The target was a bacterial HicA family toxin from a type II toxin-antitoxin system.

Target sequence: MPKDFYPELSRLLREAGWGPVSGGKGSHEKWRHPDQAHALLVPRSKSRHTANGILKQAGLPKTF

Starting nanobody (VHH) binder, numbered sequentially along the chain: EVQLVESGGGLVKPGGSLRLSCAASGFSVSMAYMAWFRQAPGKEREFVSAIDVLGDIRYADSVKGRFTISRDNAKNSLYLQMNSLRAEDTAVYYCAATYIARSGGRIRAKTVWGQGTLVTVSS

Here is the predicted structure of the unmutated complex.
Amino acid sequence: MPKDFYPELSRLLREAGWGPVSGGKGSHEKWRHPDQAHALLVPRSKSRHTANGILKQAGLPKTF
Amino acid sequence: EVQLVESGGGLVKPGGSLRLSCAASGFSVSMAYMAWFRQAPGKEREFVSAIDVLGDIRYADSVKGRFTISRDNAKNSLYLQMNSLRAEDTAVYYCAATYIARSGGRIRAKTVWGQGTLVTVSS
Repeated sequence: MPKDFYPELSRLLREAGWGPVSGGKGSHEKWRHPDQAHALLVPRSKSRHTANGILKQAGLPKTF
Repeated sequence: EVQLVESGGGLVKPGGSLRLSCAASGFSVSMAYMAWFRQAPGKEREFVSAIDVLGDIRYADSVKGRFTISRDNAKNSLYLQMNSLRAEDTAVYYCAATYIARSGGRIRAKTVWGQGTLVTVSS
């Protein structure tokens, strides 16, 4: 399988205060932060580009 | 050593203004999610404002139009300009940052908090 960025992405999101919640959609998980109004939709299958896009939505720098 | 140090709190009359500062060391404010929170006596800590790595800014509804967040990358500092202050703005104000660090070959997201600066709005 190609490199999977999901393990590192999920760890960084948790370290930054995000957590998975119920209400995901299709192949996407829903994640929320207690101090931010918007949710993230995180695909279960991840490329580098998608992982950096989710970090951007979380307000964090591009890392991968 | 990673550190946030707030300053600028004090006693001010309703309708007055204060400018809070938060000096950061050990990371760049331009590469971090930077935020202000406050905690009034007997209440839970609440979000006030944030500026993210992309420069996008958010405010709690209770402070929109009265407070302005900004950062100065050259001074590695975060600011909160507070205008039209009200008694309900009385709180300890905290600076917080979430930044990406590399430690032992691993990438980590870390959150650091300042000690807080007291703002009292009273007649």

All structures and binding outcomes described here came from computation, and none from experiment.

The first design carried D52G in CDR2 of the binder and was predicted to be advantageous. D52 had rested against target G59, which the new glycine only grazed, while binder Y33 gained a contact with G59. One plausible reading is that a carboxylate was costly to bury beside a loop residue with no charge to offset it. This design became the parent sequence, the best so far and the basis for further mutation and comparison.

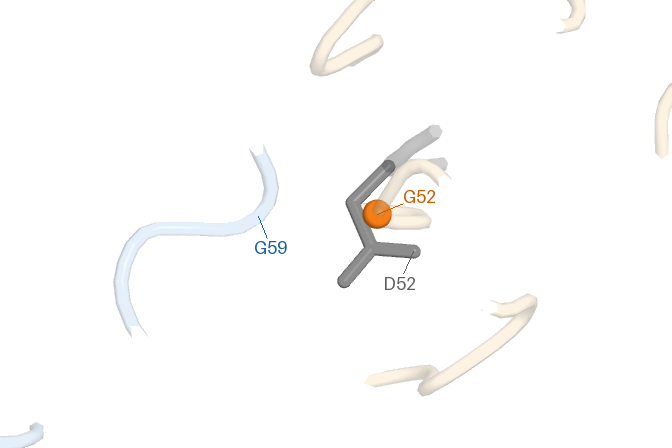
Binder mutation D52G beside target G59, with the old side chain in gray, the new one in orange and the target in blue. Only one of the repeated predictions is pictured each time, with dashes for its possible hydrogen bonds; the text counts only contacts that most of the models share.

Combining V53L in CDR2 with I107L in CDR3 was predicted to be severely damaging. In the parent sequence, V53 lay against target G59, L60 and P61 and shared a backbone-to-backbone hydrogen bond with G59. Binder I107 made a backbone hydrogen bond to target R11 and contacted L12, T63 and F64. The variant could not be placed reliably on the target. Both mutations preserved hydrophobicity, so shape probably mattered at one site or both.

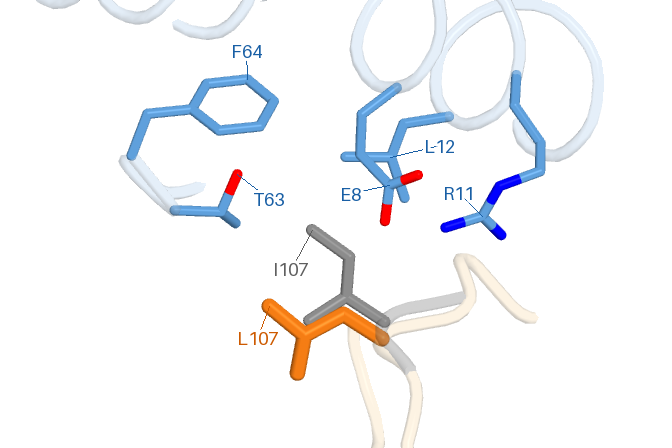
Binder mutation I107L among target E8, R11, L12, T63 and F64.

L54N in CDR2 and R108S in CDR3 together gave a design predicted to be advantageous. N54 contacted target K56, as the leucine had. R108 had formed a salt bridge with target E15 but also sat near the positively charged R11, whereas serine only brushed R11, L12 and E15. Relief of repulsion may have outweighed the lost salt bridge, or a polar residue may have better suited K56. The effects were not separated, and both mutations entered the parent sequence.

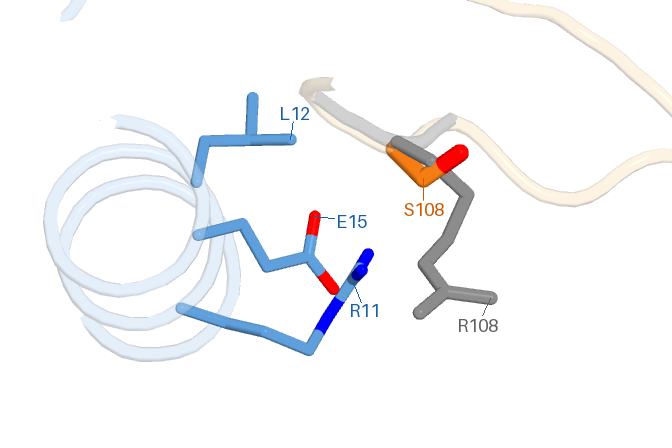
Binder mutation R108S beside target R11, L12 and E15.

The prediction for V53W with the CDR3 mutation I100T was strongly damaging. V53 and I100 had both leaned on target P61, and no dependable binding mode emerged after their replacement. Tryptophan may have been too large to lie along the target loop, and threonine offered less nonpolar surface to the proline ring, but either could have been responsible.

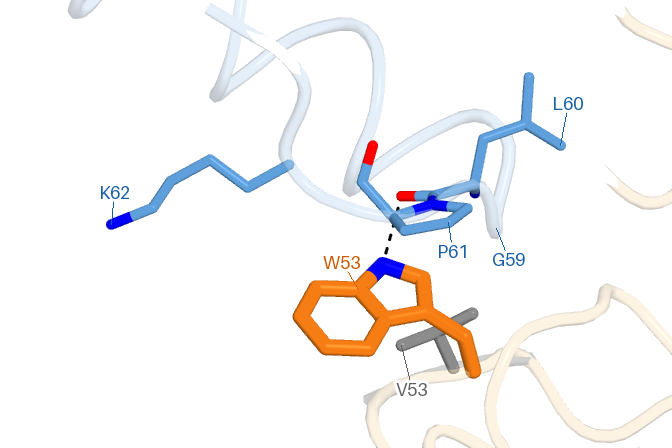
Binder mutation V53W with target G59, L60, P61 and K62.

A design pairing R58H in CDR2 with A109N in CDR3 was also predicted to be highly damaging. R58 had contacted and hydrogen-bonded to target H38. A109 had sat against E15 and A16 on a target helix, with a backbone hydrogen bond to E15. The variant's placement was too uncertain to assign new contacts, although a larger, polar residue at position 109 could plausibly have hindered this close approach.

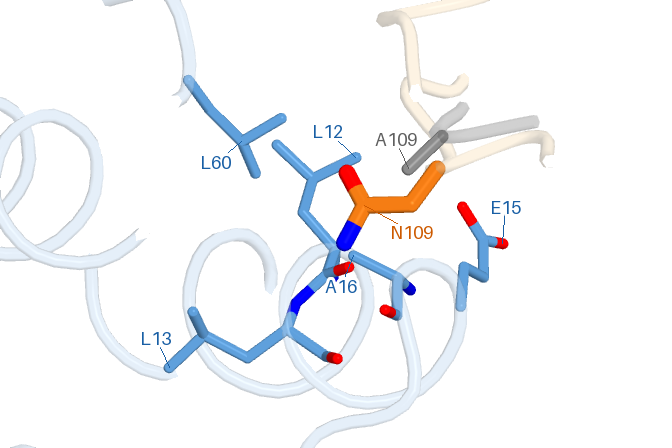
Binder mutation A109N, overlaid on the parent sequence's pose, near target L12, L13, E15, A16 and L60.

G52N was predicted to be tolerated, with essentially no change from the parent sequence. Asparagine made fuller contact with target G59 than glycine had, and binder N54 gained a hydrogen bond to the backbone of target K56. In exchange, binder Y33 left target G59, binder T98 left target L60, and framework R45 lost its salt bridge to target D35. Gains and losses apparently balanced, and G52 was retained.

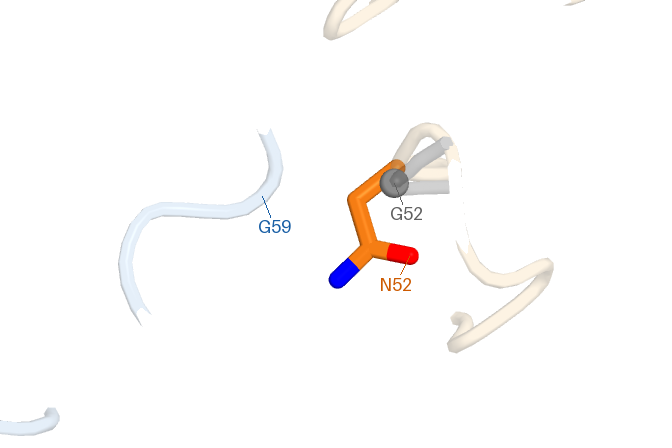
Binder mutation G52N next to target G59.

R58S with I107S was likewise predicted to be neutral. S58 gave up the arginine's hydrogen bond and packing with target H38. S107 lost the isoleucine's contacts with target L12 and F64 but kept the backbone hydrogen bond to R11. This suggested that neither original side chain was essential, as a main-chain bond can survive a change of residue. The parent sequence stayed as it was.

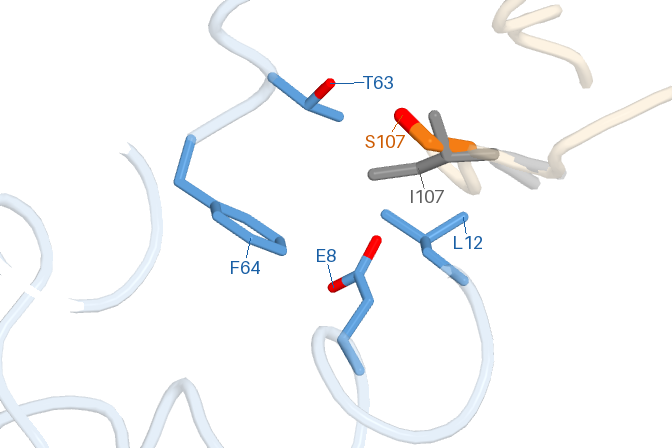
Binder mutation I107S near target E8, L12, T63 and F64.

On its own, I100N was predicted to be severely damaging. Isoleucine had covered target P61, and the asparagine variant had no credible modelled pose. A proline ring presents a nonpolar surface and has no backbone NH to donate, so an amide was probably a poor substitute for a hydrocarbon side chain of similar size.

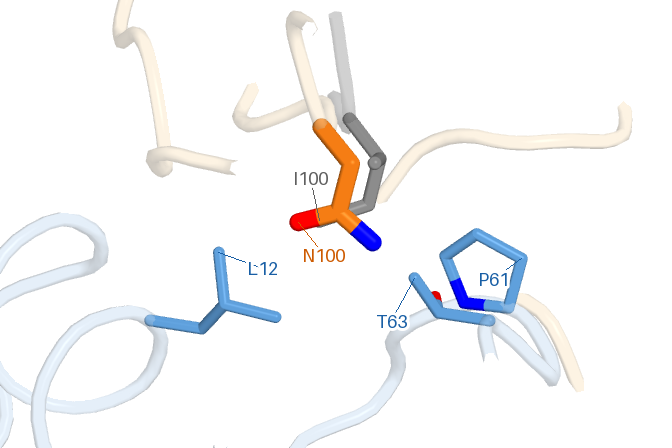
Binder mutation I100N, overlaid on the parent sequence's pose, with target L12, P61 and T63.

The S108I design was predicted to be damaging. Like serine, isoleucine made only glancing contact with target R11, L12 and E15, so the local contacts did not explain the result. Elsewhere in CDR3, R102 lost a hydrogen bond to the backbone of target T63, which may indicate an indirect effect on the binder loop. S108 was kept.

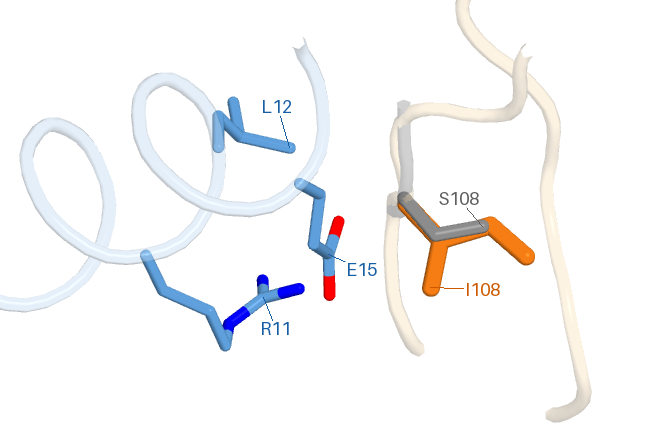
Binder mutation S108I alongside target R11, L12 and E15.

Introducing G52R together with T98Y in CDR3 was predicted to be very damaging. G52 had lain at the edge of contact with target G59, while T98 had fitted against target A16 and L60. No reliable complex was obtained for the variant. Both mutations added considerable bulk, and arginine added charge, so crowding or an unpaired charge could have disrupted the fit.

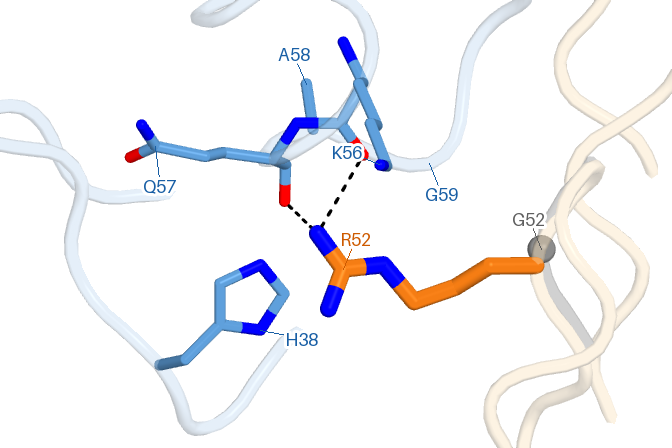
Binder mutation G52R with target H38 and K56 through G59.

V53I with I107V gave another design predicted to be strongly damaging. I53 still reached target L60 and P61 but lost both the packing and the backbone hydrogen bond that valine had made with G59. V107 preserved the bond to target R11 and the contact with L12, exchanging F64 for T63. Because serine had been tolerated at position 107, position 53 was the likelier cause, although it was not tested alone.

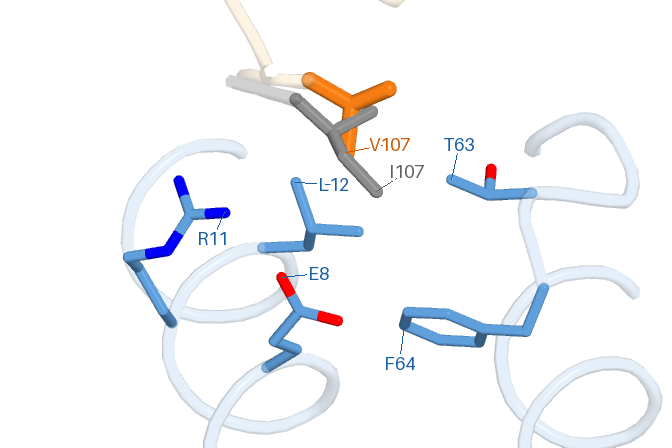
Binder mutation I107V among target E8, R11, L12, T63 and F64.

The combination of G52F and the CDR3 mutation T111N was predicted to be advantageous. Phenylalanine lay against target H38 and G59, where glycine had offered almost no contact. N111 formed a hydrogen bond to the backbone of target E15, whereas threonine had lacked a consistent partner. Binder R58 lost its interactions with H38, and binder R45 lost its salt bridge to target D35. The aromatic packing, the new hydrogen bond or both presumably outweighed these losses, and the two mutations joined the parent sequence.

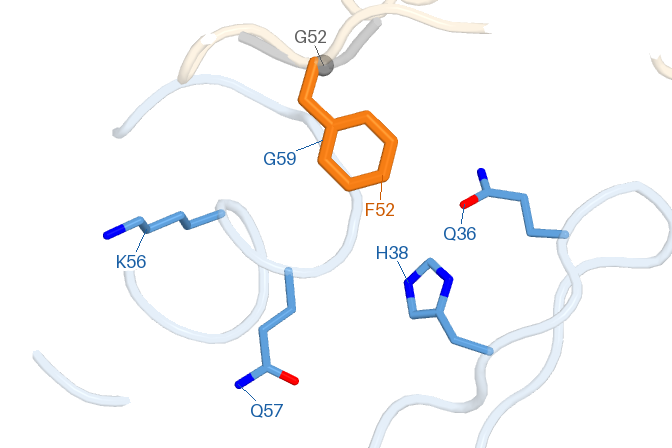
Binder mutation G52F near target Q36, H38, K56, Q57 and G59.

I100S with N111E was predicted to be highly damaging. The mutations replaced the residues that had covered target P61 and bonded to the backbone of target E15, and the binder's position became uncertain. Serine resembled the earlier asparagine in making position 100 polar, while glutamate may have brought a negative charge too near E15. Their separate contributions were unknown.

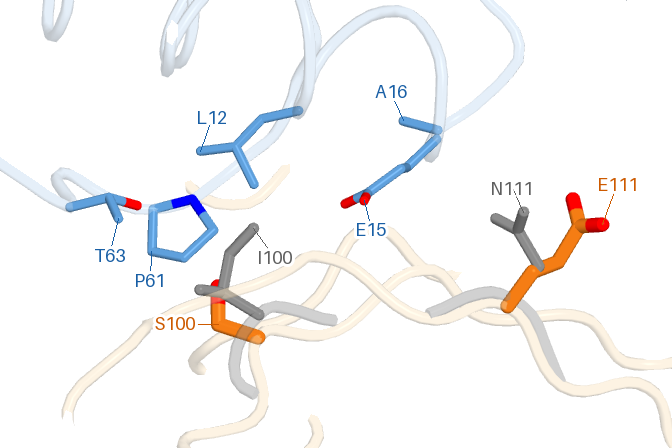
Binder mutations N111E and I100S, overlaid on the parent sequence's pose, with target L12, E15, A16, P61 and T63.

In CDR1, the single mutation Y33I was predicted to be severely damaging. Tyrosine had spanned target Q36 and G59, whereas isoleucine contacted G59 and L60. Binder F52 picked up Q36, but binder N54 parted from target K56 and binder T98 from target L60. The shorter, branched side chain seemed unable to replace the flat ring without unsettling other contacts.

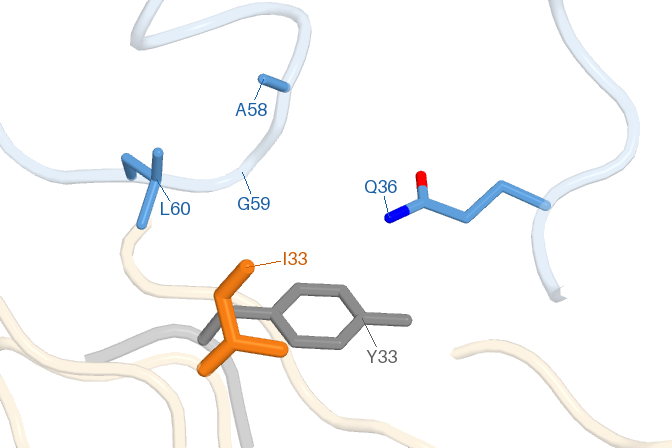
Binder mutation Y33I beside target Q36, A58, G59 and L60.

A strongly damaging effect was also predicted for T98A. Threonine had bridged A16 on the target helix and L60 on the target loop, and the alanine variant yielded no trustworthy pose. Trimming the side chain may have left a gap between these surfaces, although a role for the lost hydroxyl could not be excluded.

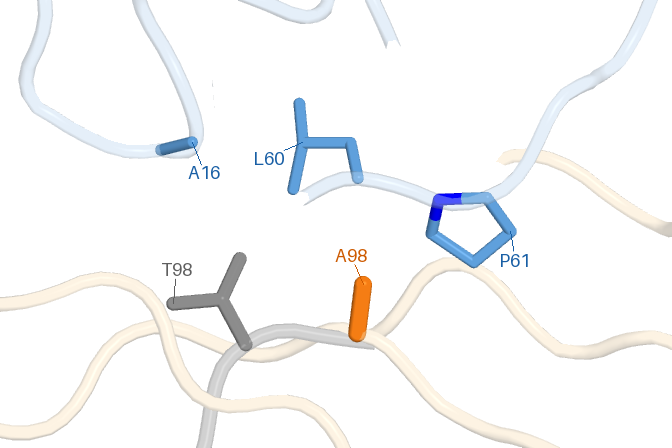
Binder mutation T98A with target A16, L60 and P61.

The design carrying I107R and S108T was predicted to be very damaging. I107 had contacted target L12 and F64 and bonded through the backbone to R11, while S108 had only skimmed the helix. The new contacts could not be determined with confidence. An arginine near target R11 may have introduced repulsion, and threonine shared the β-branching of the isoleucine already disfavored at position 108.

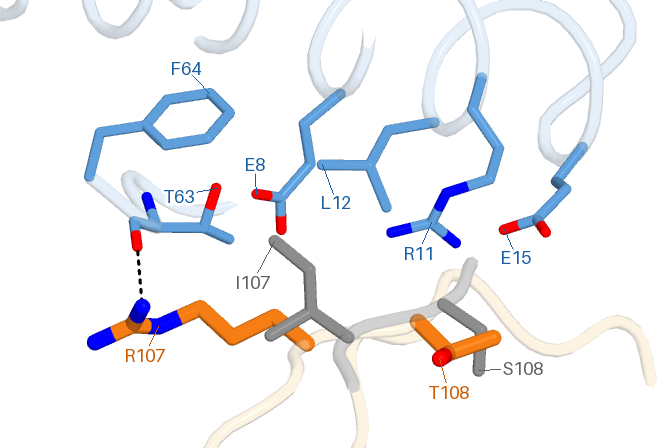
Binder mutations I107R and S108T near target E8, R11, L12, E15, T63 and F64.

M31D in CDR1, combined with V53F, was predicted to be severely damaging. Methionine had rested on target P61, which aspartate scarcely reached. F53 kept the valine's contacts and its backbone bond to target G59 and also reached target K56, but the binder shifted and its N54 lost contact with K56. A charge beside the proline, displacement by the larger ring or both may have been responsible.

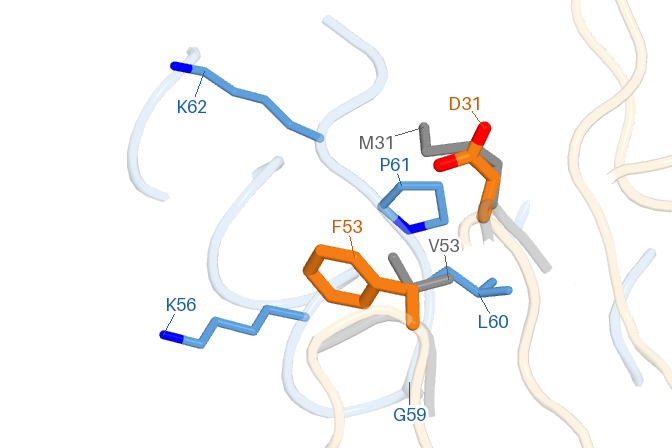
Binder mutations V53F and M31D with target K56 and G59 through K62.

For A109L, the predicted effect was highly damaging. Leucine retained the backbone hydrogen bond to target E15 but packed against L12, L60 and P61 instead of E15 and A16. Binder F52 and R106 gained contacts with target A58 and R11, respectively. However, binder M31 lost target P61, binder V53 no longer packed against target G59, and binder R102 lost its bond to target T63. The larger side chain appeared to wedge between the helix and the loop at the expense of established contacts.

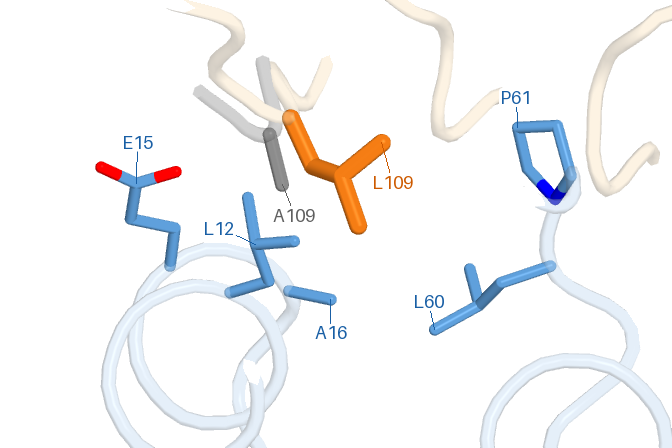
Binder mutation A109L among target L12, E15, A16, L60 and P61.

The best design overall differed from the starting sequence by D52F, L54N, R108S and T111N. Together these mutations were predicted to be strongly advantageous, and the interface was modelled with moderate confidence.

Final sequence: EVQLVESGGGLVKPGGSLRLSCAASGFSVSMAYMAWFRQAPGKEREFVSAIFVNGDIRYADSVKGRFTISRDNAKNSLYLQMNSLRAEDTAVYYCAATYIARSGGRISAKNVWGQGTLVTVSS

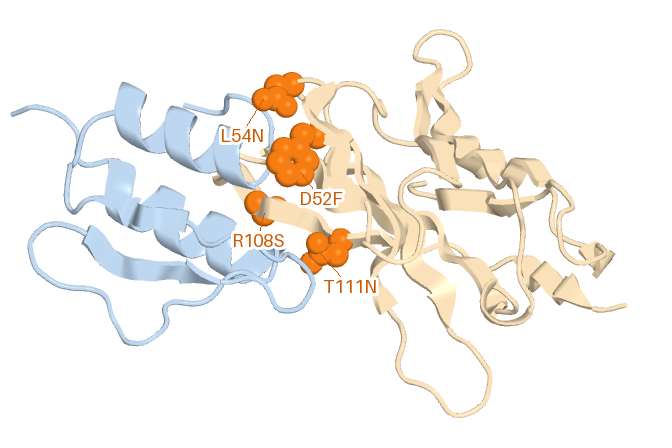
The whole final complex, with the target in pale blue, the binder in pale orange and side chains that differ from the start as orange spheres.

Overall, the predictions favored a binder that covered the target's G59–P61 loop with closely fitting, largely nonpolar side chains and approached the R11–A16 helix with small residues and backbone hydrogen bonds. Single mutations gave the clearest support for four binder residues: aromatic Y33 against Q36 and G59, compact T98 between A16 and L60, hydrophobic I100 on P61, and small A109 against the helix. Binder V53 and M31 also appeared worth preserving, although they were changed only in pairs.

The favored pairs on the binder were aromatic F52 with the hydrogen-bonding N111, and polar N54 with small, uncharged S108, while positions 58 and 107 jointly tolerated serine. The predictions argued against polar residues at position 100, extra bulk at 109 and isoleucine at 108. Less directly, they disfavored anything larger than valine at 53, a charge at 52, and like charges near target R11 or E15.